# Side-chain swaps in a minibinder against ornithine decarboxylase antizyme

The target was ornithine decarboxylase antizyme from Pristionchus pacificus.

Target sequence: MSSSIVLSNNNSNSNSMSMIGQSPPCCSDVPNTPASEEMTRMVKNVVASWEWVPLGKDKVGIIIPADQDHRQVHKSRFVDLLEFCDETMKVKEVIAVFGRADLTVAAGFPRTLRYVGFRVVAPENFPPTLDATTHFAMTYVV

Starting binder: MTKEEIIKEMDMEFEKEFNKYMSEFFAKNGHELEPLPEEKDKEIDDFRKKLEKRLMLKYLIKLLKALN

Computed backbone of the complex, before any changes:
Amino acid sequence: MSSSIVLSNNNSNSNSMSMIGQSPPCCSDVPNTPASEEMTRMVKNVVASWEWVPLGKDKVGIIIPADQDHRQVHKSRFVDLLEFCDETMKVKEVIAVFGRADLTVAAGFPRTLRYVGFRVVAPENFPPTLDATTHFAMTYVV
Amino acid sequence: MTKEEIIKEMDMEFEKEFNKYMSEFFAKNGHELEPLPEEKDKEIDDFRKKLEKRLMLKYLIKLLKALN
């Protein structure tokens, strides 16, 4: 079974390395509501390869490739997405999530996120479903 | 100059100024991808807010002149 919570996959899934691949997080953990459907559309409208997941009560994660080229990001659509998260989804934090592999090569997009007002999340402050040893995260408080 | 051109110019100037600031900041304060103490994150936020305010005022004046 493919688990969409794989982003928080701790390697203890080595017991099931194999393992929790059965349902991706965006498919199994996201309610099928009009707001959820619009959220998915808005995320894909910024960059088609981006995904999103809920990260608890009032947080959402945006899953971004570590090699994201900042020039391919539609900045006005990203701002619209943040506004939608605040006004419609009523979340308090939007968390940009990257795999750590190759991230130093793609450092330019994290600087773009700082333009917007994102801050780097310390490992001790990661949402419980994200694994700080394999992921890098930046947060925007709406 | 059109309103759209003025806004684009403001965005480009913001990016240029912020990019310079961040390069200088991290030359002194460690790696860009590491978490910062709250005090240092606030320092960056304060600069960003000051820059936004300064450029908004500068470009608002240009917008008013362009509407005449």
């Amino acid at each position: 079974m493919s688990s969409s919570i794989v982003l928080s996959n701790n390697n203890s899934n080595s017991n099931s390395m194999s393992m929790i691949g059965q349902s991706p997080p965006c498919c199994s953990d996201v309610p099928n509501t009009p707001a959820s459907e619009e959220m998915t559309r808005m995320v894909k409208n910024v960059v088609a390869s981006w995904e999103w997941v809920p990260l608890g009560k009032d947080k959402v994660g945006i899953i971004i490739p570590a090699d994201q080229d900042h020039r391919q990001v539609h900045k006005s659509r990203f701002v619209d997405l943040l506004e939608f998260c605040d006004e419609t989804m009523k979340v308090k934090e939007v968390i940009a999530v990257f795999g750590r592999a190759d991230l130093t090569v793609a450092a330019g997009f994290p600087r773009t996120l700082r333009y917007v007002g994102f801050r780097v999340v310390a490992p001790e402050n990661f949402p419980p479903t994200l694994d700080a040893t394999t992921h890098f995260a930046m947060t925007y408080v709406v | 100059m059109t309103k759209e051109e003025i806004i684009k110019e403001m965005d480009m100037e913001f990016e240029k100024e912020f990019n310079k600031y961040m390069s200088e900041f991290f030359a002194k304060n460690g790696h860009e991808l590491e978490p910062l103490p709250e005090e240092k994150d606030k320092e960056i936020d304060d600069f960003r807010k000051k820059l936004e305010k300064r450029l908004m005022l500068k470009y608002l004046i240009k917008l008013l002149k362009a509407l005449n």

All structures and binding effects here were computed, and experiments might show otherwise.

## Trial 1: F26M

Binder Phe26, on helix 1, rested against target Arg114. Swapping it for methionine was predicted to diminish binding, so the starting design remained the template. Met26 still reached Arg114, but a flat ring probably suited the arginine better than a flexible chain.

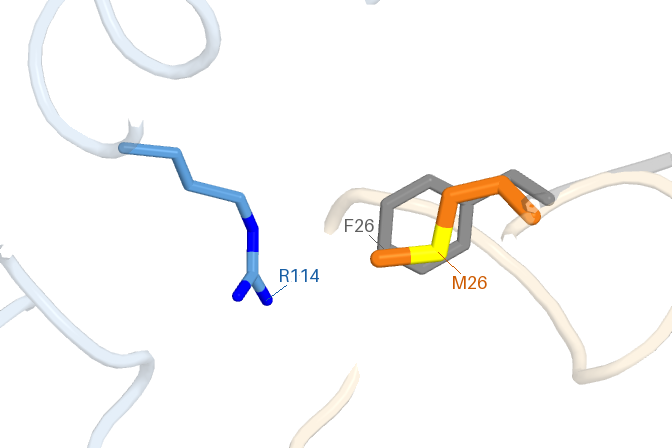
F26M beside target Arg114, with the old side chain gray, the new one orange and the target blue. Here and below, any dashes link polar atoms that lie close in one sampled model; only those that persist from model to model count as bonds in the text.

## Trial 2: S23D

Ser23, also on the binder's first helix, hydrogen-bonded to target Arg111. Aspartate here was predicted to boost binding, and S23D entered the template. The hydrogen bond became a salt bridge, suggesting that Arg111 preferred a charged partner to a neutral hydroxyl.

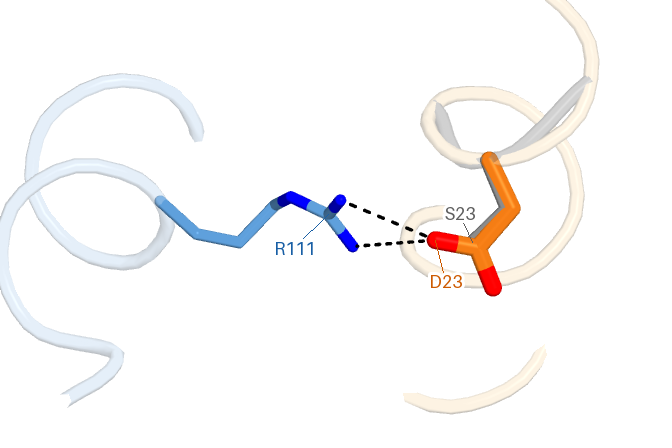
S23D with target Arg111, the old binder superimposed on the new pose.

## Trial 3: N19D and E52S

Binder Asn19 hydrogen-bonded to target Arg111 and Tyr115, while Glu52 on helix 2 had no steady partner. Together, the swaps were predicted to boost binding, and both were kept. Asp19 held on to Tyr115 and formed a salt bridge with Arg111, Ser52 made no lasting contact, and binder Arg48 gained contact with target Gly117. The new charge pair was the likelier cause, though neither swap was tried alone.

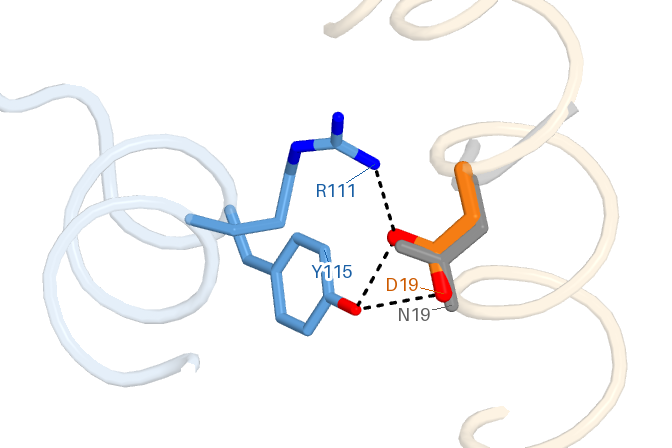
N19D with target Arg111 and Tyr115.

## Trial 4: D41N

On helix 2, binder Asp41 formed a salt bridge with target Arg114 and lay against Arg119. Its neutral counterpart, asparagine, boosted predicted binding and joined the template. Asn41 lost the bridge but kept the Arg119 contact, while distant binder Asp11 gained hydrogen bonds to target Ser4 and the Ile5 backbone. Releasing the bridge may have let the binder settle against the target's N-terminal segment.

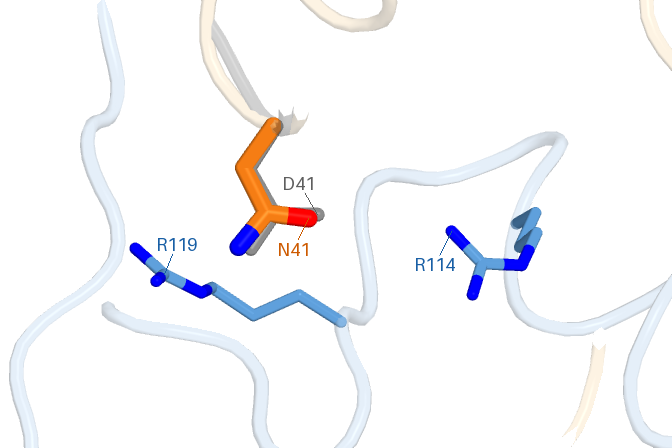
D41N with target Arg114 and Arg119, the old binder superimposed on the new pose.

## Trial 5: H31Y

His31, in the binder's loop, only grazed target Val105. Tyrosine was predicted to diminish binding and was not kept. It did pack against Val105, but binder Asp11 lost its hydrogen bonds to target Ser4 and Ile5, a distant cost that perhaps outweighed the local gain.

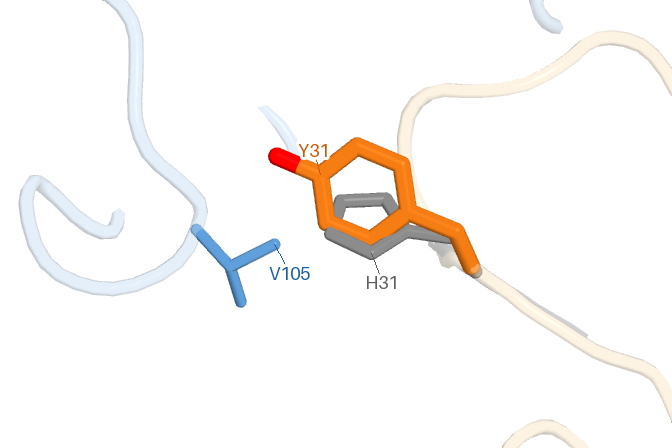
H31Y beside target Val105.

## Trial 6: F26D and P35M

Binder Phe26 leaned on target Arg114, and Pro35 in the binder's loop sat against target Val120 and Ala122. Replacing both sharply diminished predicted binding, and the template stood. The variant could not be placed reliably on the target. Losing either the aromatic packing or proline's rigidity could have been responsible.

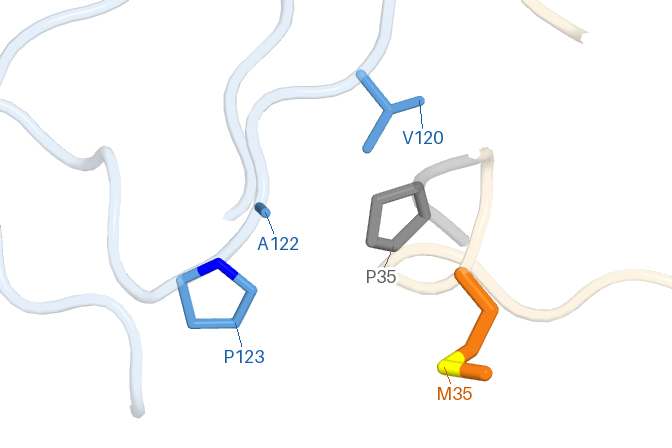
P35M near target Val120, Ala122 and Pro123, the variant superimposed on the earlier pose.

## Trial 7: K49D and L55F

On helix 2, binder Lys49 brushed target Asn9, Asn10 and Asn13, and binder Leu55 skimmed target Val6. The pair was predicted to diminish binding greatly and was dropped. Neither new residue held a contact, and binder Met10 and Asp11 let go of target Val6 and Ser4. New contacts around the target's arginines apparently did not compensate.

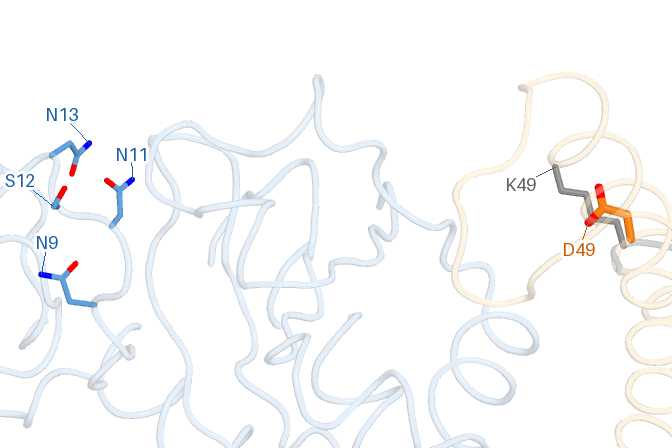
K49D near target Asn9, Asn11, Ser12 and Asn13.

## Trial 8: D19W and R48L

Binder Asp19 engaged target Arg111 and Tyr115, while binder Arg48, on helix 2, hydrogen-bonded to target Asn9 and touched Val116 and Gly117. Predicted binding diminished steeply with these swaps, leaving the template unchanged. The binder shifted, with Trp19 against target His70, Gly108 and Arg111, and Leu48 against Tyr115. Hydrophobic packing seemed a poor substitute for the lost polar interactions, though the swaps' effects could not be separated.

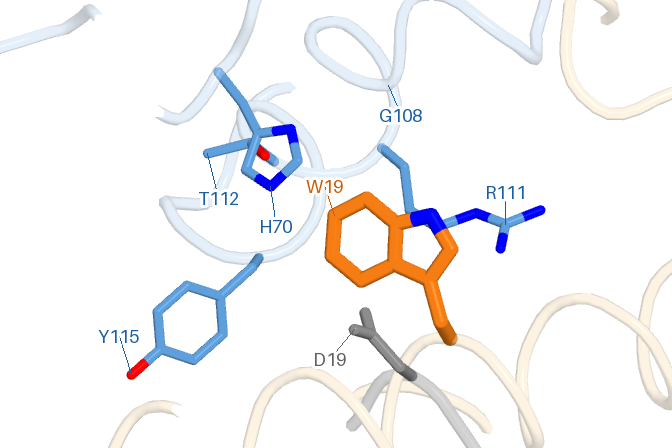
D19W among target His70, Gly108, Arg111 and Tyr115.

## Trial 9: F18L

From helix 1, binder Phe18 nestled among target Arg111, Arg114 and Tyr115. Leucine was predicted to diminish binding severely and was discarded. Leu18 reached only Tyr115, so the broad ring was probably needed to span this patch.

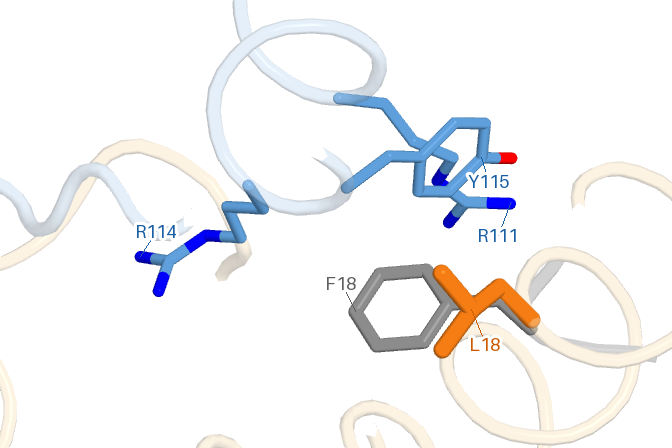
F18L with target Arg111, Arg114 and Tyr115.

## Trial 10: L36A and K49R

Leu36 in the binder's loop had no stable target contact, and binder Lys49 lightly touched target Asn9, Asn10 and Asn13. This combination greatly diminished predicted binding and was set aside. Neither replacement engaged the target, and binder Met10 and Asp11 again lost their hold on target Val6 and Ser4. The local contacts did not explain so large an effect.

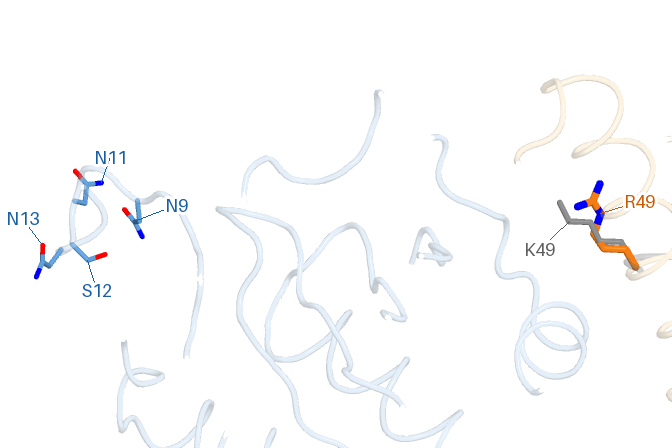
K49R near target Asn9, Asn11, Ser12 and Asn13.

## Trial 11: N41Y

Binder Asn41 lay against target Arg119. With tyrosine there, binding was predicted to diminish sharply, so asparagine stayed. Tyr41 kept that contact and even hydrogen-bonded to the backbone of target Val120, but contacts with target Ser4 and Val6 were lost. The bulkier side chain may have disturbed the binder's seating.

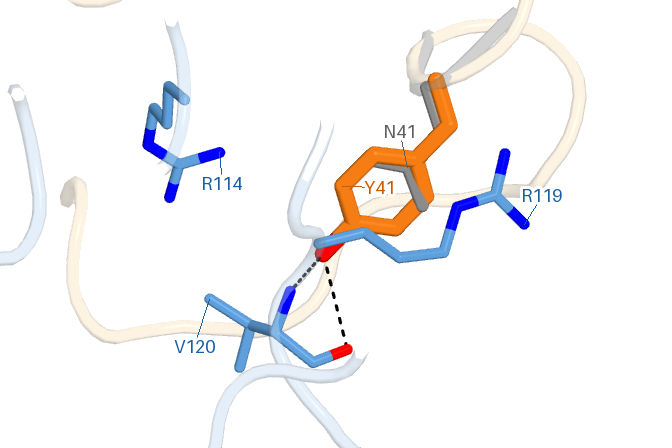
N41Y with target Arg114, Arg119 and Val120.

## Trial 12: D19I

Binder Asp19 paired its charge with target Arg111 and hydrogen-bonded to Tyr115. Isoleucine diminished predicted binding by a wide margin and was not adopted. Ile19 made no steady contact, supporting the idea that this position needed a polar group to engage both residues.

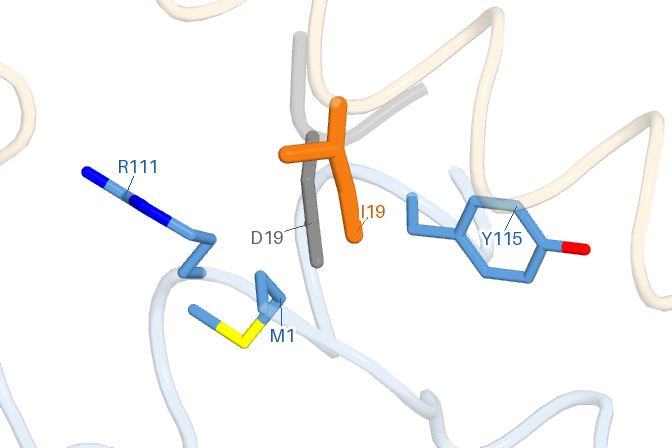
D19I with target Met1, Arg111 and Tyr115.

## Trial 13: M10S and E38D

Binder Met10, on helix 1, touched target Val6, and binder Glu38, on helix 2, formed a salt bridge with target Arg119. Shortening both was predicted to diminish binding, and the template stood. Ser10 lost contact and Asp38 scarcely reached Arg119. Lost reach at either site could have accounted for the result.

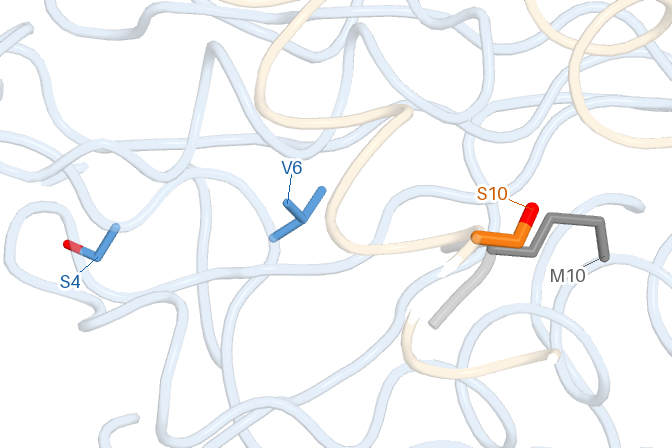
M10S near target Ser4 and Val6.

## Trial 14: R48E

Binder Arg48 hydrogen-bonded to target Asn9 and lay along Val116 and Gly117. Reversing its charge was predicted to diminish binding greatly, so arginine remained. The binder moved, leaving Glu48 against target Tyr115. Like leucine earlier, glutamate lacked arginine's length and hydrogen-bond donors, which probably mattered for reaching Asn9.

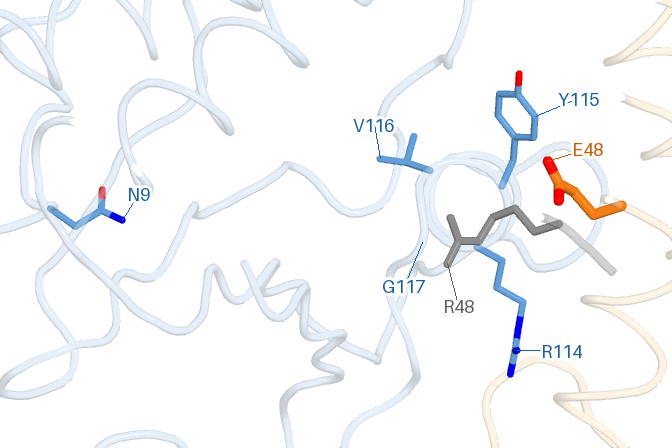
R48E with target Asn9, Tyr115, Val116 and Gly117.

## Trial 15: F14N and K53Q

On helix 1, binder Phe14 packed against target Ile5, Val6 and Tyr115, while binder Lys53, on helix 2, grazed target Asn10. The swaps heavily diminished predicted binding and were dropped. In an altered pose, Asn14 hydrogen-bonded to Tyr115 but left Ile5 and Val6, and Gln53 had no steady partner. Lost hydrophobic packing was a plausible cause, although F14N was not tried alone.

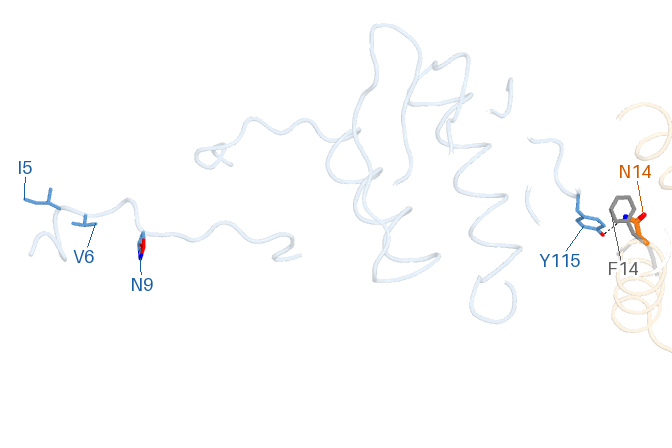
F14N with target Ile5, Val6, Asn9 and Tyr115.

## Trial 16: L55W

Binder Leu55 made only glancing contact with target Val6. Binding was predicted to diminish with tryptophan, and leucine was retained. Like phenylalanine before it, Trp55 found no steady contact, and binder Met10 and Asp11 slipped from target Val6 and Ser4. Extra bulk seemed to offer nothing at this edge.

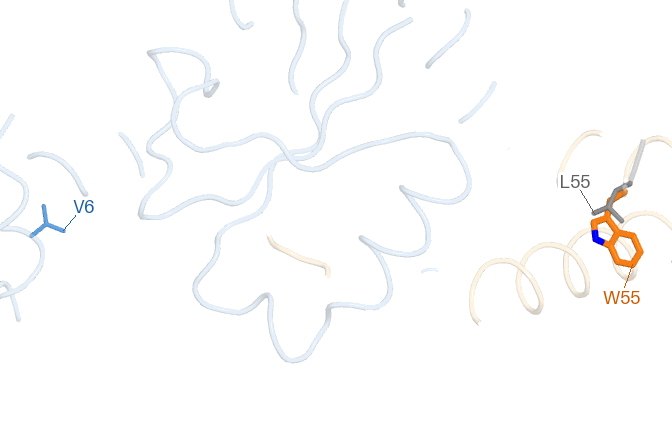
L55W near target Val6.

## Trial 17: N41F

Binder Asn41, resting on target Arg119, was next swapped for phenylalanine. This was predicted to diminish binding severely, and the template was unchanged. Phe41 still touched Arg119, but the binder shifted. Taken with tyrosine, this suggested that an aromatic ring fitted poorly here.

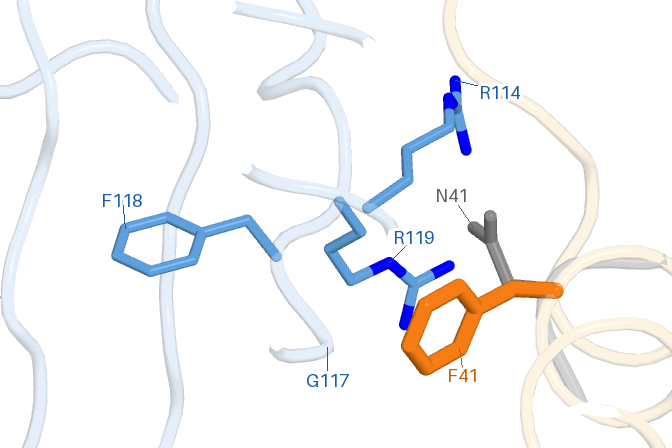
N41F with target Arg114, Gly117, Phe118 and Arg119.

## Trial 18: D11F and D23Y

Binder Asp11 hydrogen-bonded to target Ser4 and the backbone of Ile5 and Val6, while binder Asp23 paired with target Arg111. Aromatic residues at both sites sharply diminished predicted binding and were not kept. Neither made a steady contact, and binder Phe14 lost target Ile5 and Val6. Asp11 had probably capped the start of a target helix, which phenylalanine could not do, but the lost salt bridge may have mattered too.

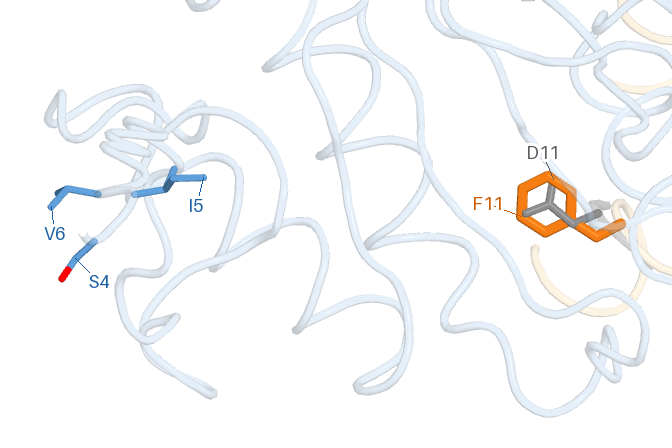
D11F with target Ser4, Ile5 and Val6.

## The final design

The best design came from trial 4 and carried N19D, S23D, D41N and E52S. Together these were predicted to boost binding greatly over the start, with a confidently modelled interface.

Final binder: MTKEEIIKEMDMEFEKEFDKYMDEFFAKNGHELEPLPEEKNKEIDDFRKKLSKRLMLKYLIKLLKALN

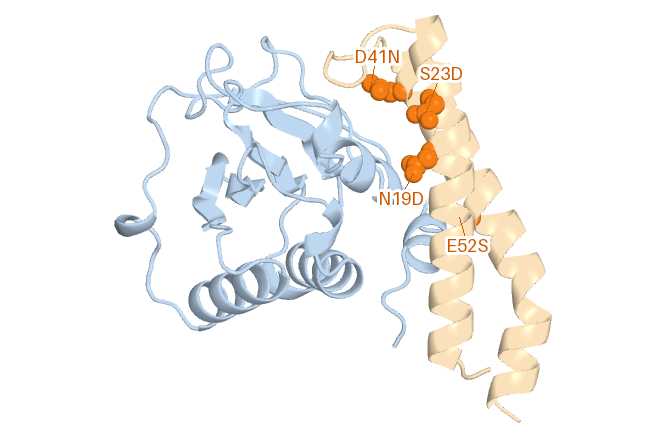
The final complex, with the target pale blue, the binder pale orange and side chains changed from the start as orange spheres.

## What this target wants from a binder

The predictions favored acidic and aromatic side chains around target Arg111, Arg114 and Tyr115. Binder Asp19, Asp23 and Glu32 paired with Arg111, while the rings of binder Phe18 and Phe26 did better than the aliphatic replacements tried. In the binder's loop, Leu33 and Pro35 covered neighboring nonpolar surface.

At the target's N-terminal helix, the favored arrangement had a hydrogen-bond acceptor at binder Asp11, hydrophobic packing from Met10, Phe14 and Met56, and hydrogen bonds from Arg48 and, in the final pose, Ser52 to target Asn9. Contacts with target Ser4 and Val6 slipped in many poorer variants, even after distant swaps, so their loss may have been a symptom as much as a cause.

Near target Arg119, the predictions favored a small, neutral amide at binder position 41, alongside the salt bridge from Glu38. They argued against aromatic bulk at binder positions 41 and 55, hydrophobic residues at 19 and charge reversal at 48. An added local contact, as with binder Tyr31 or Tyr41, was no guarantee of better predicted binding.